# Mutations in a nanobody against a BolA-like protein

Target, a BolA-like protein from Microbotryomycetes: MSSAPALGPVEQAIRQRLEESLHPTSLDITNDSSKHRHHAPMKAIGGGDGETHFTVNVVSERFEGMRVIQRHRLVNDALKPLFDAGLHALAIRAKSPKEVGGA

Starting nanobody: QVQLQESGGGLVQPGGSLRLSCSASGSTFSDFGIGWYRQALGKQRELVANINSAGSTLYIDSVKGRFTISRDNAKNMVYLQMNSLKPEDTAVYFCNALRRVKGSRTGVEKYWGQGTQVTVSS

Co-folded model of the target and the binder:
């Protein structure tokens, strides 16, 4: 049985902020920091948590009618304080519910 | 079912200090990430500070150097020491507990307390 990894404080904050800003119907957050651990500048911020790189797969009605660049802007705006606090990179997959329902 | 109870709120003058506590019943905190969030009147709830099961912390910039989050797993308690308080810190403060659902890549178990009021006013 694979164990559920402990949630770090950055991942917790990403989830809360996206839920408040986008009210997603689906939200999948993956910590990719281990894939980038040997890259400069991977220095610890606030305690050495290795929470610098994430992939976010978010489905929200807020994205309906938006181009991809606009969707990414909404996500980045919601998470801006976290980039100031140590989040280094974010890969975003942002879809409307209609786009997922067809898939 | 985990139940969270905050305490330690109150009225304090600018520059003062308060210590908030969060206790849990129904489960231990040891494998949860715990956070303090605050909600000012008419605003969205915002992160203040988080601490994970291993003790790593995150603070928003506006509280760094003034607030300290800590945990005592033996007592099943998490604390927020708030120093040098300012009127803009006035809010209801909520404790939040999160852990990943076993066997789930993305699912989380999430619990909120009822909140404790902090008012910073001269």
């Amino acid at each position: 049985m694979s164990s559920a990894p402990a949630l770090g404080p950055v991942e917790q904050a990403i989830r809360q902020r996206l839920e408040e800003s986008l009210h997603p119907t689906s939200l999948d957050i993956t910590n990719d920091s281990s894939k980038h651990r040997h890259h400069a500048p991977m220095k610890a911020i606030g305690g050495g948590d290795g929470e610098t790189h994430f992939t976010v797969n978010v489905v929200s009605e807020r994205f309906e009618g938006m181009r991809v660049i606009q969707r990414h802007r909404l996500v980045n705006d919601a998470l801006k304080p976290l980039f100031d606090a140590g989040l280094h990179a974010l890969a975003i997959r942002a879809k409307s519910p209609k786009e997922v329902g067809g898939a | 079912q985990v139940q969270l109870q905050e305490s330690g709120g109150g009225l304090v003058q600018p520059g003062g200090s308060l210590r908030l506590s969060c206790s849990a019943s129904g489960s231990t905190f040891s494998d949860f990430g715990i956070g303090w969030y605050r909600q000012a009147l008419g605003k969205q709830r915002e992160l203040v500070a988080n601490i994970n099961s291993a003790g790593s912390t995150l603070y928003i910039d506006s509280v760094k150097g003034r607030f300290t989050i800590s945990r005592d797993n033996a007592k099943n308690m998490v604390y927020l020491q708030m120093n040098s308080l300012k009127p803009e810190d006035t809010a209801v403060y909520f404790c939040n507990a999160l852990r990943r659902v076993k066997g789930s890549r993305t699912g989380v178990e999430k619990y909120w307390g009822q909140g404790t009021q902090v008012t910073v006013s001269s």

The site comprised the target's N-terminal loop through Gly8, the helix running from Pro9 past Glu20, and neighbouring patches at strand residues Asp28 to Thr30 and helical Pro81 and Leu82. Residues are numbered sequentially along each chain, without an antibody numbering scheme. All complexes were modelled and all binding outcomes predicted from them, not measured.

## R99I/R105P

Replacing two CDR3 arginines through R99I/R105P left the prediction about level. Neither this design nor the starting nanobody had a reliable placement on the target, so contacts offered no explanation. The starting sequence remained the working design.

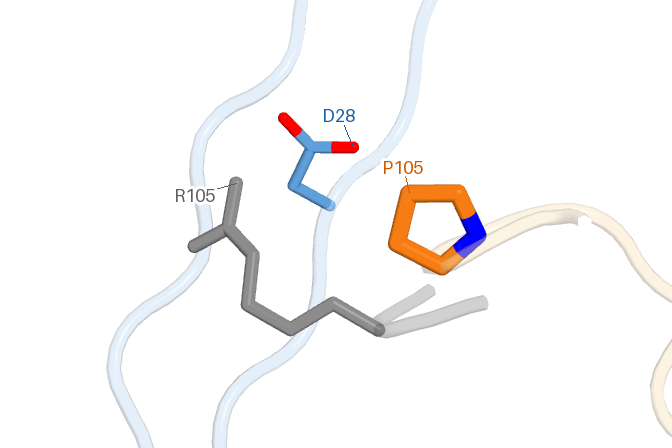
R105P is shown with target Asp28, with the old side chain in gray, the new one in orange and the target residue in blue. The close-ups each come from a single predicted structure, whose polar contacts are dashed; the text goes by what most predictions agree on, which may be fewer bonds.

## G33R

G33R, in CDR1, came out behind in the prediction and was dropped. It put a long, charged side chain where there had been none, but the binding geometry was too uncertain to identify a cause.

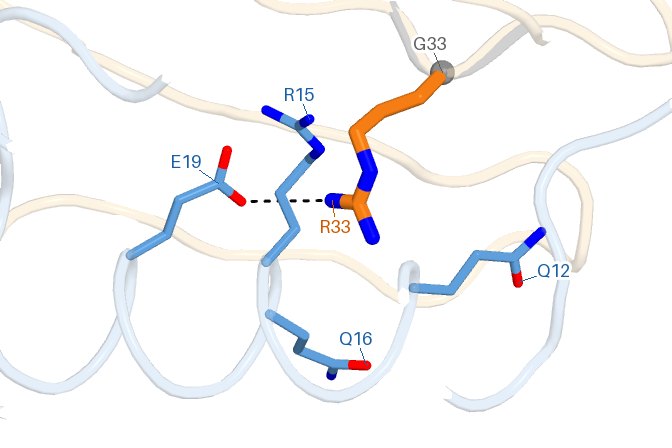
G33R is shown with target Gln12, Arg15, Gln16 and Glu19, the old binder overlaid on the new pose.

## L58E

The CDR2 mutation L58E was inferior by the score and was set aside. Trading a hydrophobic side chain for a carboxylate may have cost useful packing, although neither model was dependable enough to show this.

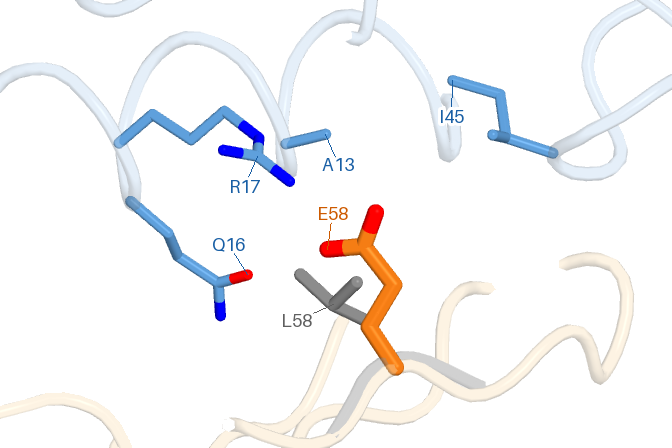
L58E is shown with target Ala13, Gln16, Arg17 and Ile45, the old binder overlaid on the new pose.

## T106F

T106F, in CDR3, made little difference to the prediction. The new ring could be placed against target Asp28, but that contact brought no clear advantage, and the working design kept threonine.

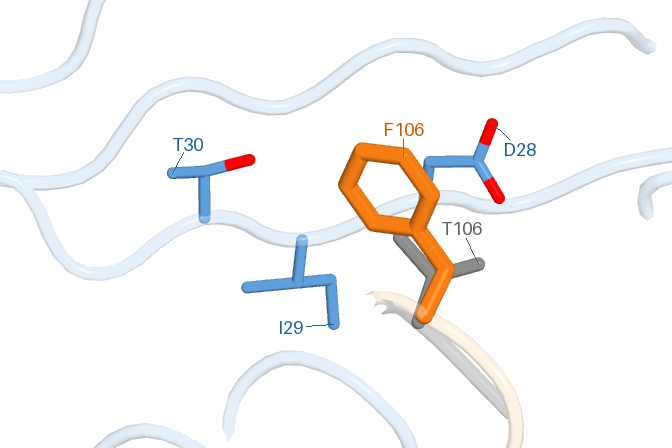
T106F is shown with target Asp28, Ile29 and Thr30.

## G33L/K102A

The G33L/K102A design finished roughly even with the starting sequence and was not adopted. It added hydrophobic bulk to CDR1 and removed a charge from CDR3, yet the nanobody's placement stayed unresolved.

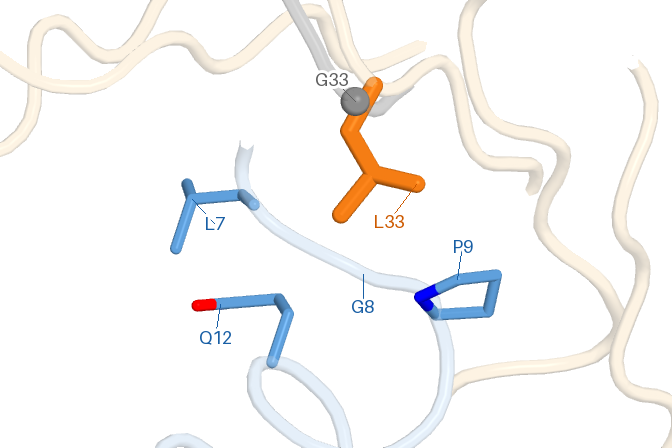
G33L is shown with target Leu7, Gly8, Pro9 and Gln12.

## L98A

With L98A, in CDR3, the modelled interface improved. The nanobody now had a credible pose, in which its Ala98 rested against target Gln12. Leucine had plausibly been too bulky to let the helix approach. This became the working design.

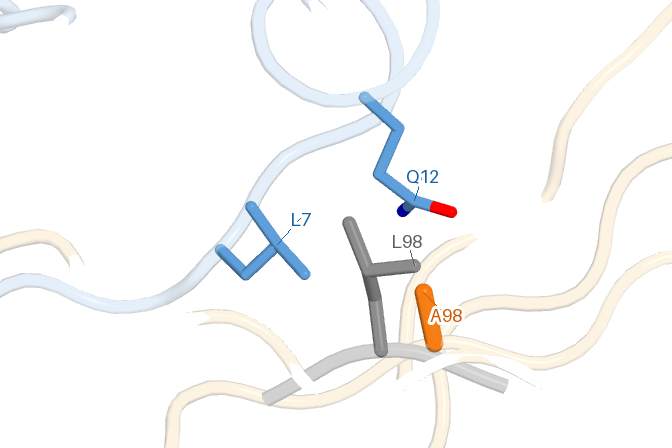
L98A is shown with target Leu7 and Gln12.

## K110G

K110G, late in CDR3, came out ahead in the prediction and was carried forward. The lysine had formed a hydrogen bond to target Gln16 and a salt bridge with target Glu19, whereas glycine made no consistent contact. Those losses did not explain the gain, though exposed polar pairs often contribute little once the cost of shedding water is paid.

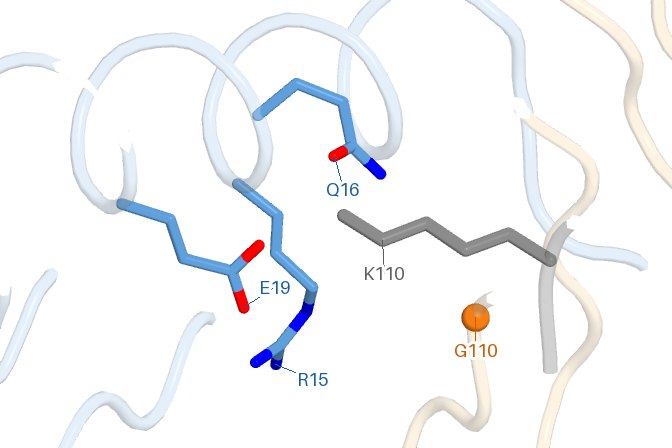
K110G is shown with target Arg15, Gln16 and Glu19.

## G33S

G33S was expected to hurt binding and was not kept. The backbone of binder Gly33 had hydrogen-bonded to target Gln12; serine lost that bond and only grazed target Leu7, probably a poor exchange. Elsewhere, binder Gln44 met target Glu20, while binder Arg100 came close to the similarly charged target Arg15.

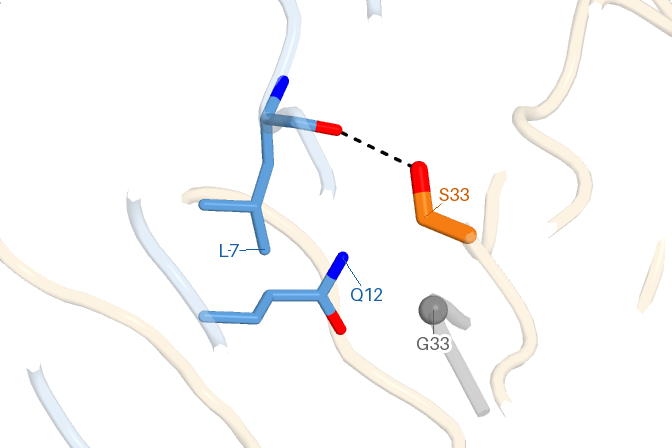
G33S is shown with target Leu7 and Gln12.

## G35F/S53A

The modelled interface deteriorated under G35F/S53A, and the pair was discarded. In CDR1, Gly35 had just brushed target Gln12, whereas phenylalanine packed against Gly8, Pro9 and Gln12. In CDR2, Ala53 lost serine's faint contact with target Ala6.

The pose also shifted. Binder Leu58 left target Val10 and binder Arg100 approached target Arg15, although binder Thr106 gained target Ile29 and binder Asp61 moved away from the like charge of target Asp84. The ring may have pushed the helix aside, but neither mutation was tested alone.

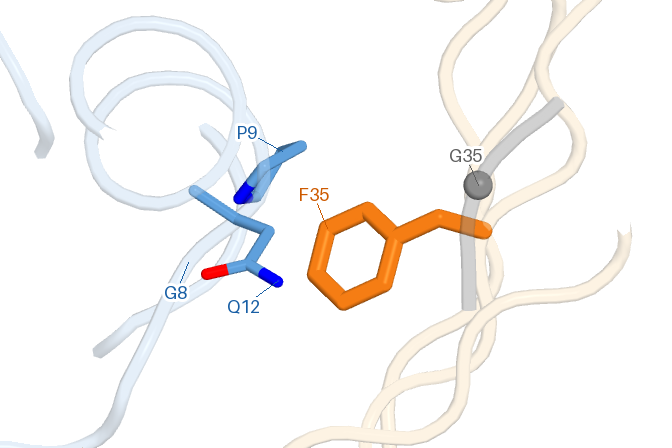
G35F is shown with target Gly8, Pro9 and Gln12.

## S53I/A98Y

S53I/A98Y fell far behind in the prediction and was rejected. Binder Ser53 had lightly touched target Ala6 and binder Ala98 had packed against target Gln12; afterwards, no trustworthy pose remained. Crowding by tyrosine would fit the earlier benefit of shrinking position 98, though isoleucine may have contributed.

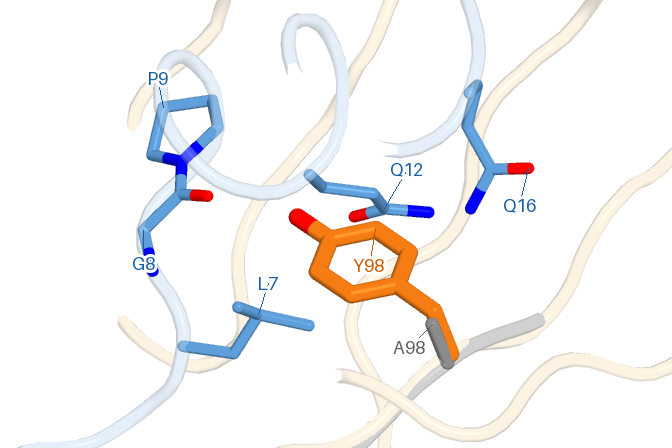
A98Y is shown with target Leu7, Gly8, Pro9, Gln12 and Gln16, the variant overlaid on the earlier pose.

## G33L

On its own, G33L was superior by the score and joined the working design. In place of glycine's backbone bond to target Gln12, leucine lay across Leu7, Gly8, Pro9 and Gln12. Covering this largely nonpolar junction of loop and helix apparently outweighed two further costs: binder Asn96 lost its hydrogen bond to target Gln12, and binder Arg100 neared target Arg15.

The same leucine had brought no gain earlier, perhaps because binder Leu98 still obstructed the approach or because K102A offset it.

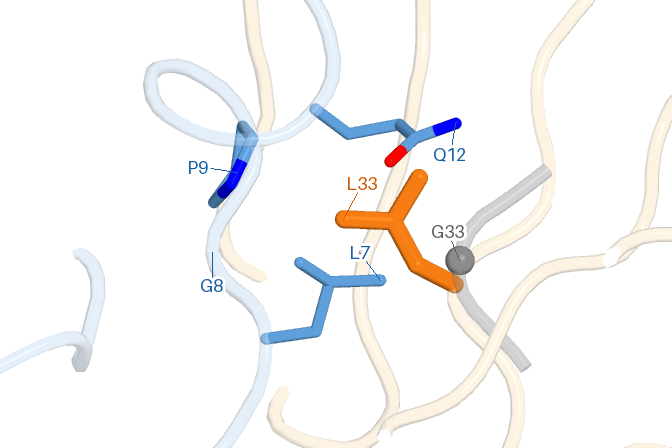
G33L is shown with target Leu7, Gly8, Pro9 and Gln12.

## N52Y/R100F

N52Y/R100F was expected to hurt binding severely and went no further. Asn52 in CDR2 had packed against target Pro9, while Arg100 in CDR3 had hydrogen-bonded to the backbone of target Pro5 and formed a salt bridge with Glu11. With both aromatics present, the nanobody could no longer be placed reliably. Losing arginine's polar bonds may have outweighed any relief of repulsion from target Arg15, or tyrosine may have crowded Pro9.

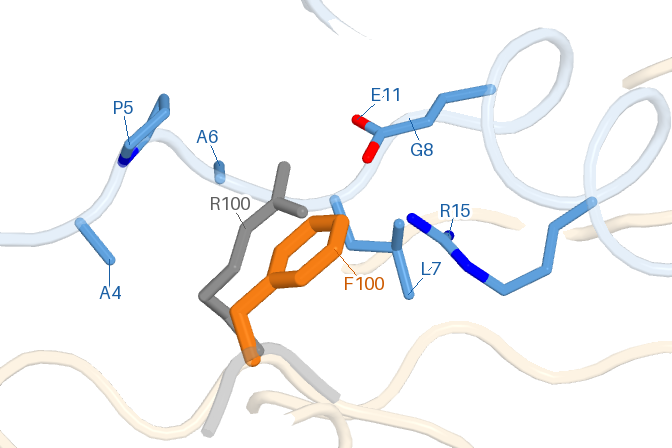
R100F is shown with target Ala4 through Gly8, Glu11 and Arg15, the variant overlaid on the earlier pose.

## S56T

S56T, in CDR2, left the score essentially unchanged. Serine and threonine both lay against target Pro9, so the extra methyl group seemed to add little. Serine stayed.

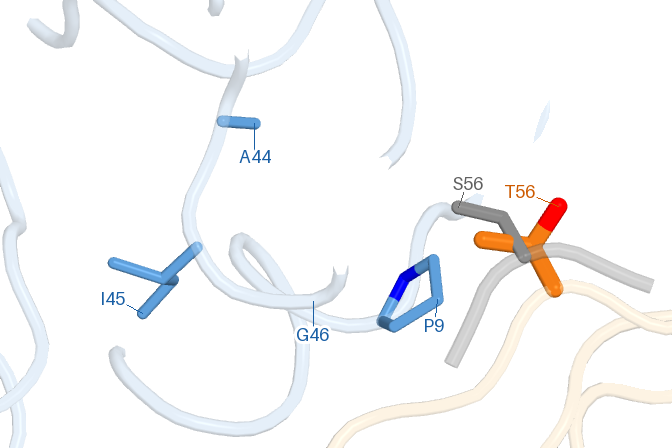
S56T is shown with target Pro9, Ala44, Ile45 and Gly46.

## I34M/G110H

I34M/G110H improved the modelled interface, and both mutations were retained. Position 34 in CDR1 had no persistent target contact before or after, while His110 skimmed target Gln12, which glycine had not reached. Binder Tyr37 gained a hydrogen bond to Gln12, binder Leu58 picked up target Ala13, and binder Ser56 left target Pro9. This suggested an indirect adjustment of fit that could not be assigned to either mutation.

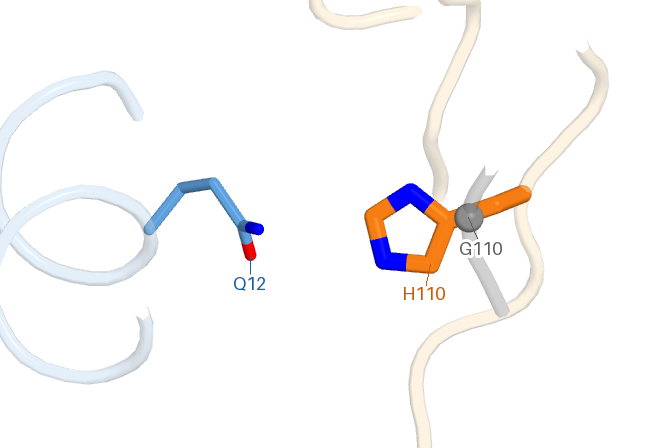
G110H is shown with target Gln12.

## L58V/A98G

L58V/A98G came out ahead in the prediction and became the working design. Valine kept leucine's packing against target Pro9 and Val10 but gave up Ala13 and Leu82. Gly98, like alanine, made only marginal contact with target Leu7, and binder Arg100 gained packing against target Ala4. Smaller side chains may have allowed closer seating, though their separate effects were unknown.

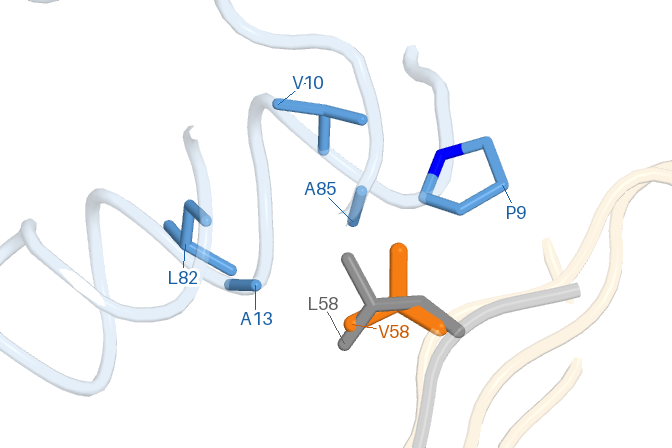
L58V is shown with target Pro9, Val10, Ala13, Leu82 and Ala85.

## N52A

N52A was inferior by the score, so asparagine remained. Alanine still met target Pro9, but binder Arg100 lost its contact with target Ala4. The larger amide may have helped hold the nanobody in position at the start of the helix.

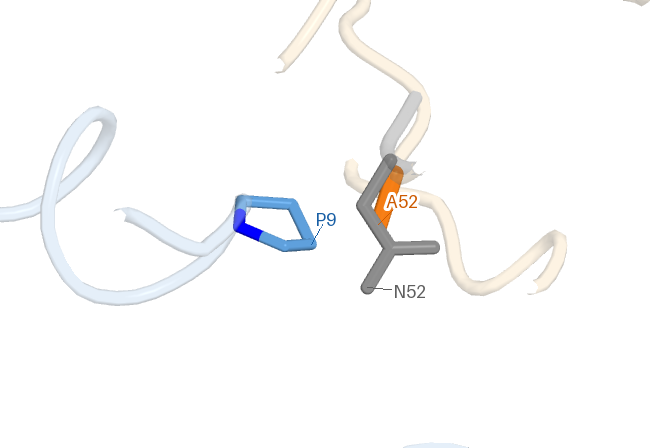
N52A is shown with target Pro9.

## G33L/I34M/L58V/L98G/K110H

The best design overall carried these five mutations. It had a confidently modelled interface and finished far ahead of the starting nanobody in the prediction.

Final nanobody: QVQLQESGGGLVQPGGSLRLSCSASGSTFSDFLMGWYRQALGKQRELVANINSAGSTVYIDSVKGRFTISRDNAKNMVYLQMNSLKPEDTAVYFCNAGRRVKGSRTGVEHYWGQGTQVTVSS

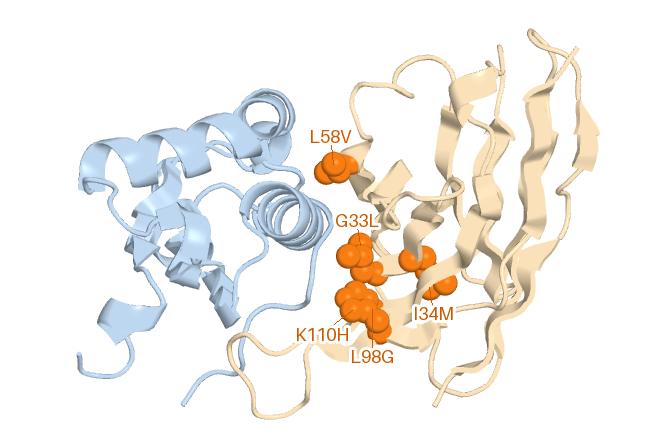
The final complex is shown with the target in pale blue, the binder in pale orange and the side chains that differ from the start as orange spheres.

## What the predictions favoured

The predictions favoured compact packing around target Pro9. Binder Leu33 and Val58 supplied aliphatic surface, Asn52 lay against the proline, and Asn50 hydrogen-bonded to its backbone. Further along the helix, binder Tyr37 and, in the final model, His110 provided hydrogen bonds to target Gln12, while framework Leu47 covered target Ala13 and Gln16.

In CDR3, the favoured arrangement had a long, positive Arg100 reaching target Glu11 and the Pro5 backbone, a small polar Thr106 bonding to target Asp28, and a hydrophobic Val108 against target Leu7 and Arg15. Like charges remained close between binder Arg100 and target Arg15, and between binder Glu46 and target Glu20; no mutation tested Glu46.

Binder position 98 did best as alanine or glycine. The predictions argued against bulk there, against serine or arginine at 33, glutamate at 58 and alanine at 52. Aromatics at 35, 52, 98 and 100 also fared poorly, although each was tried only alongside another mutation.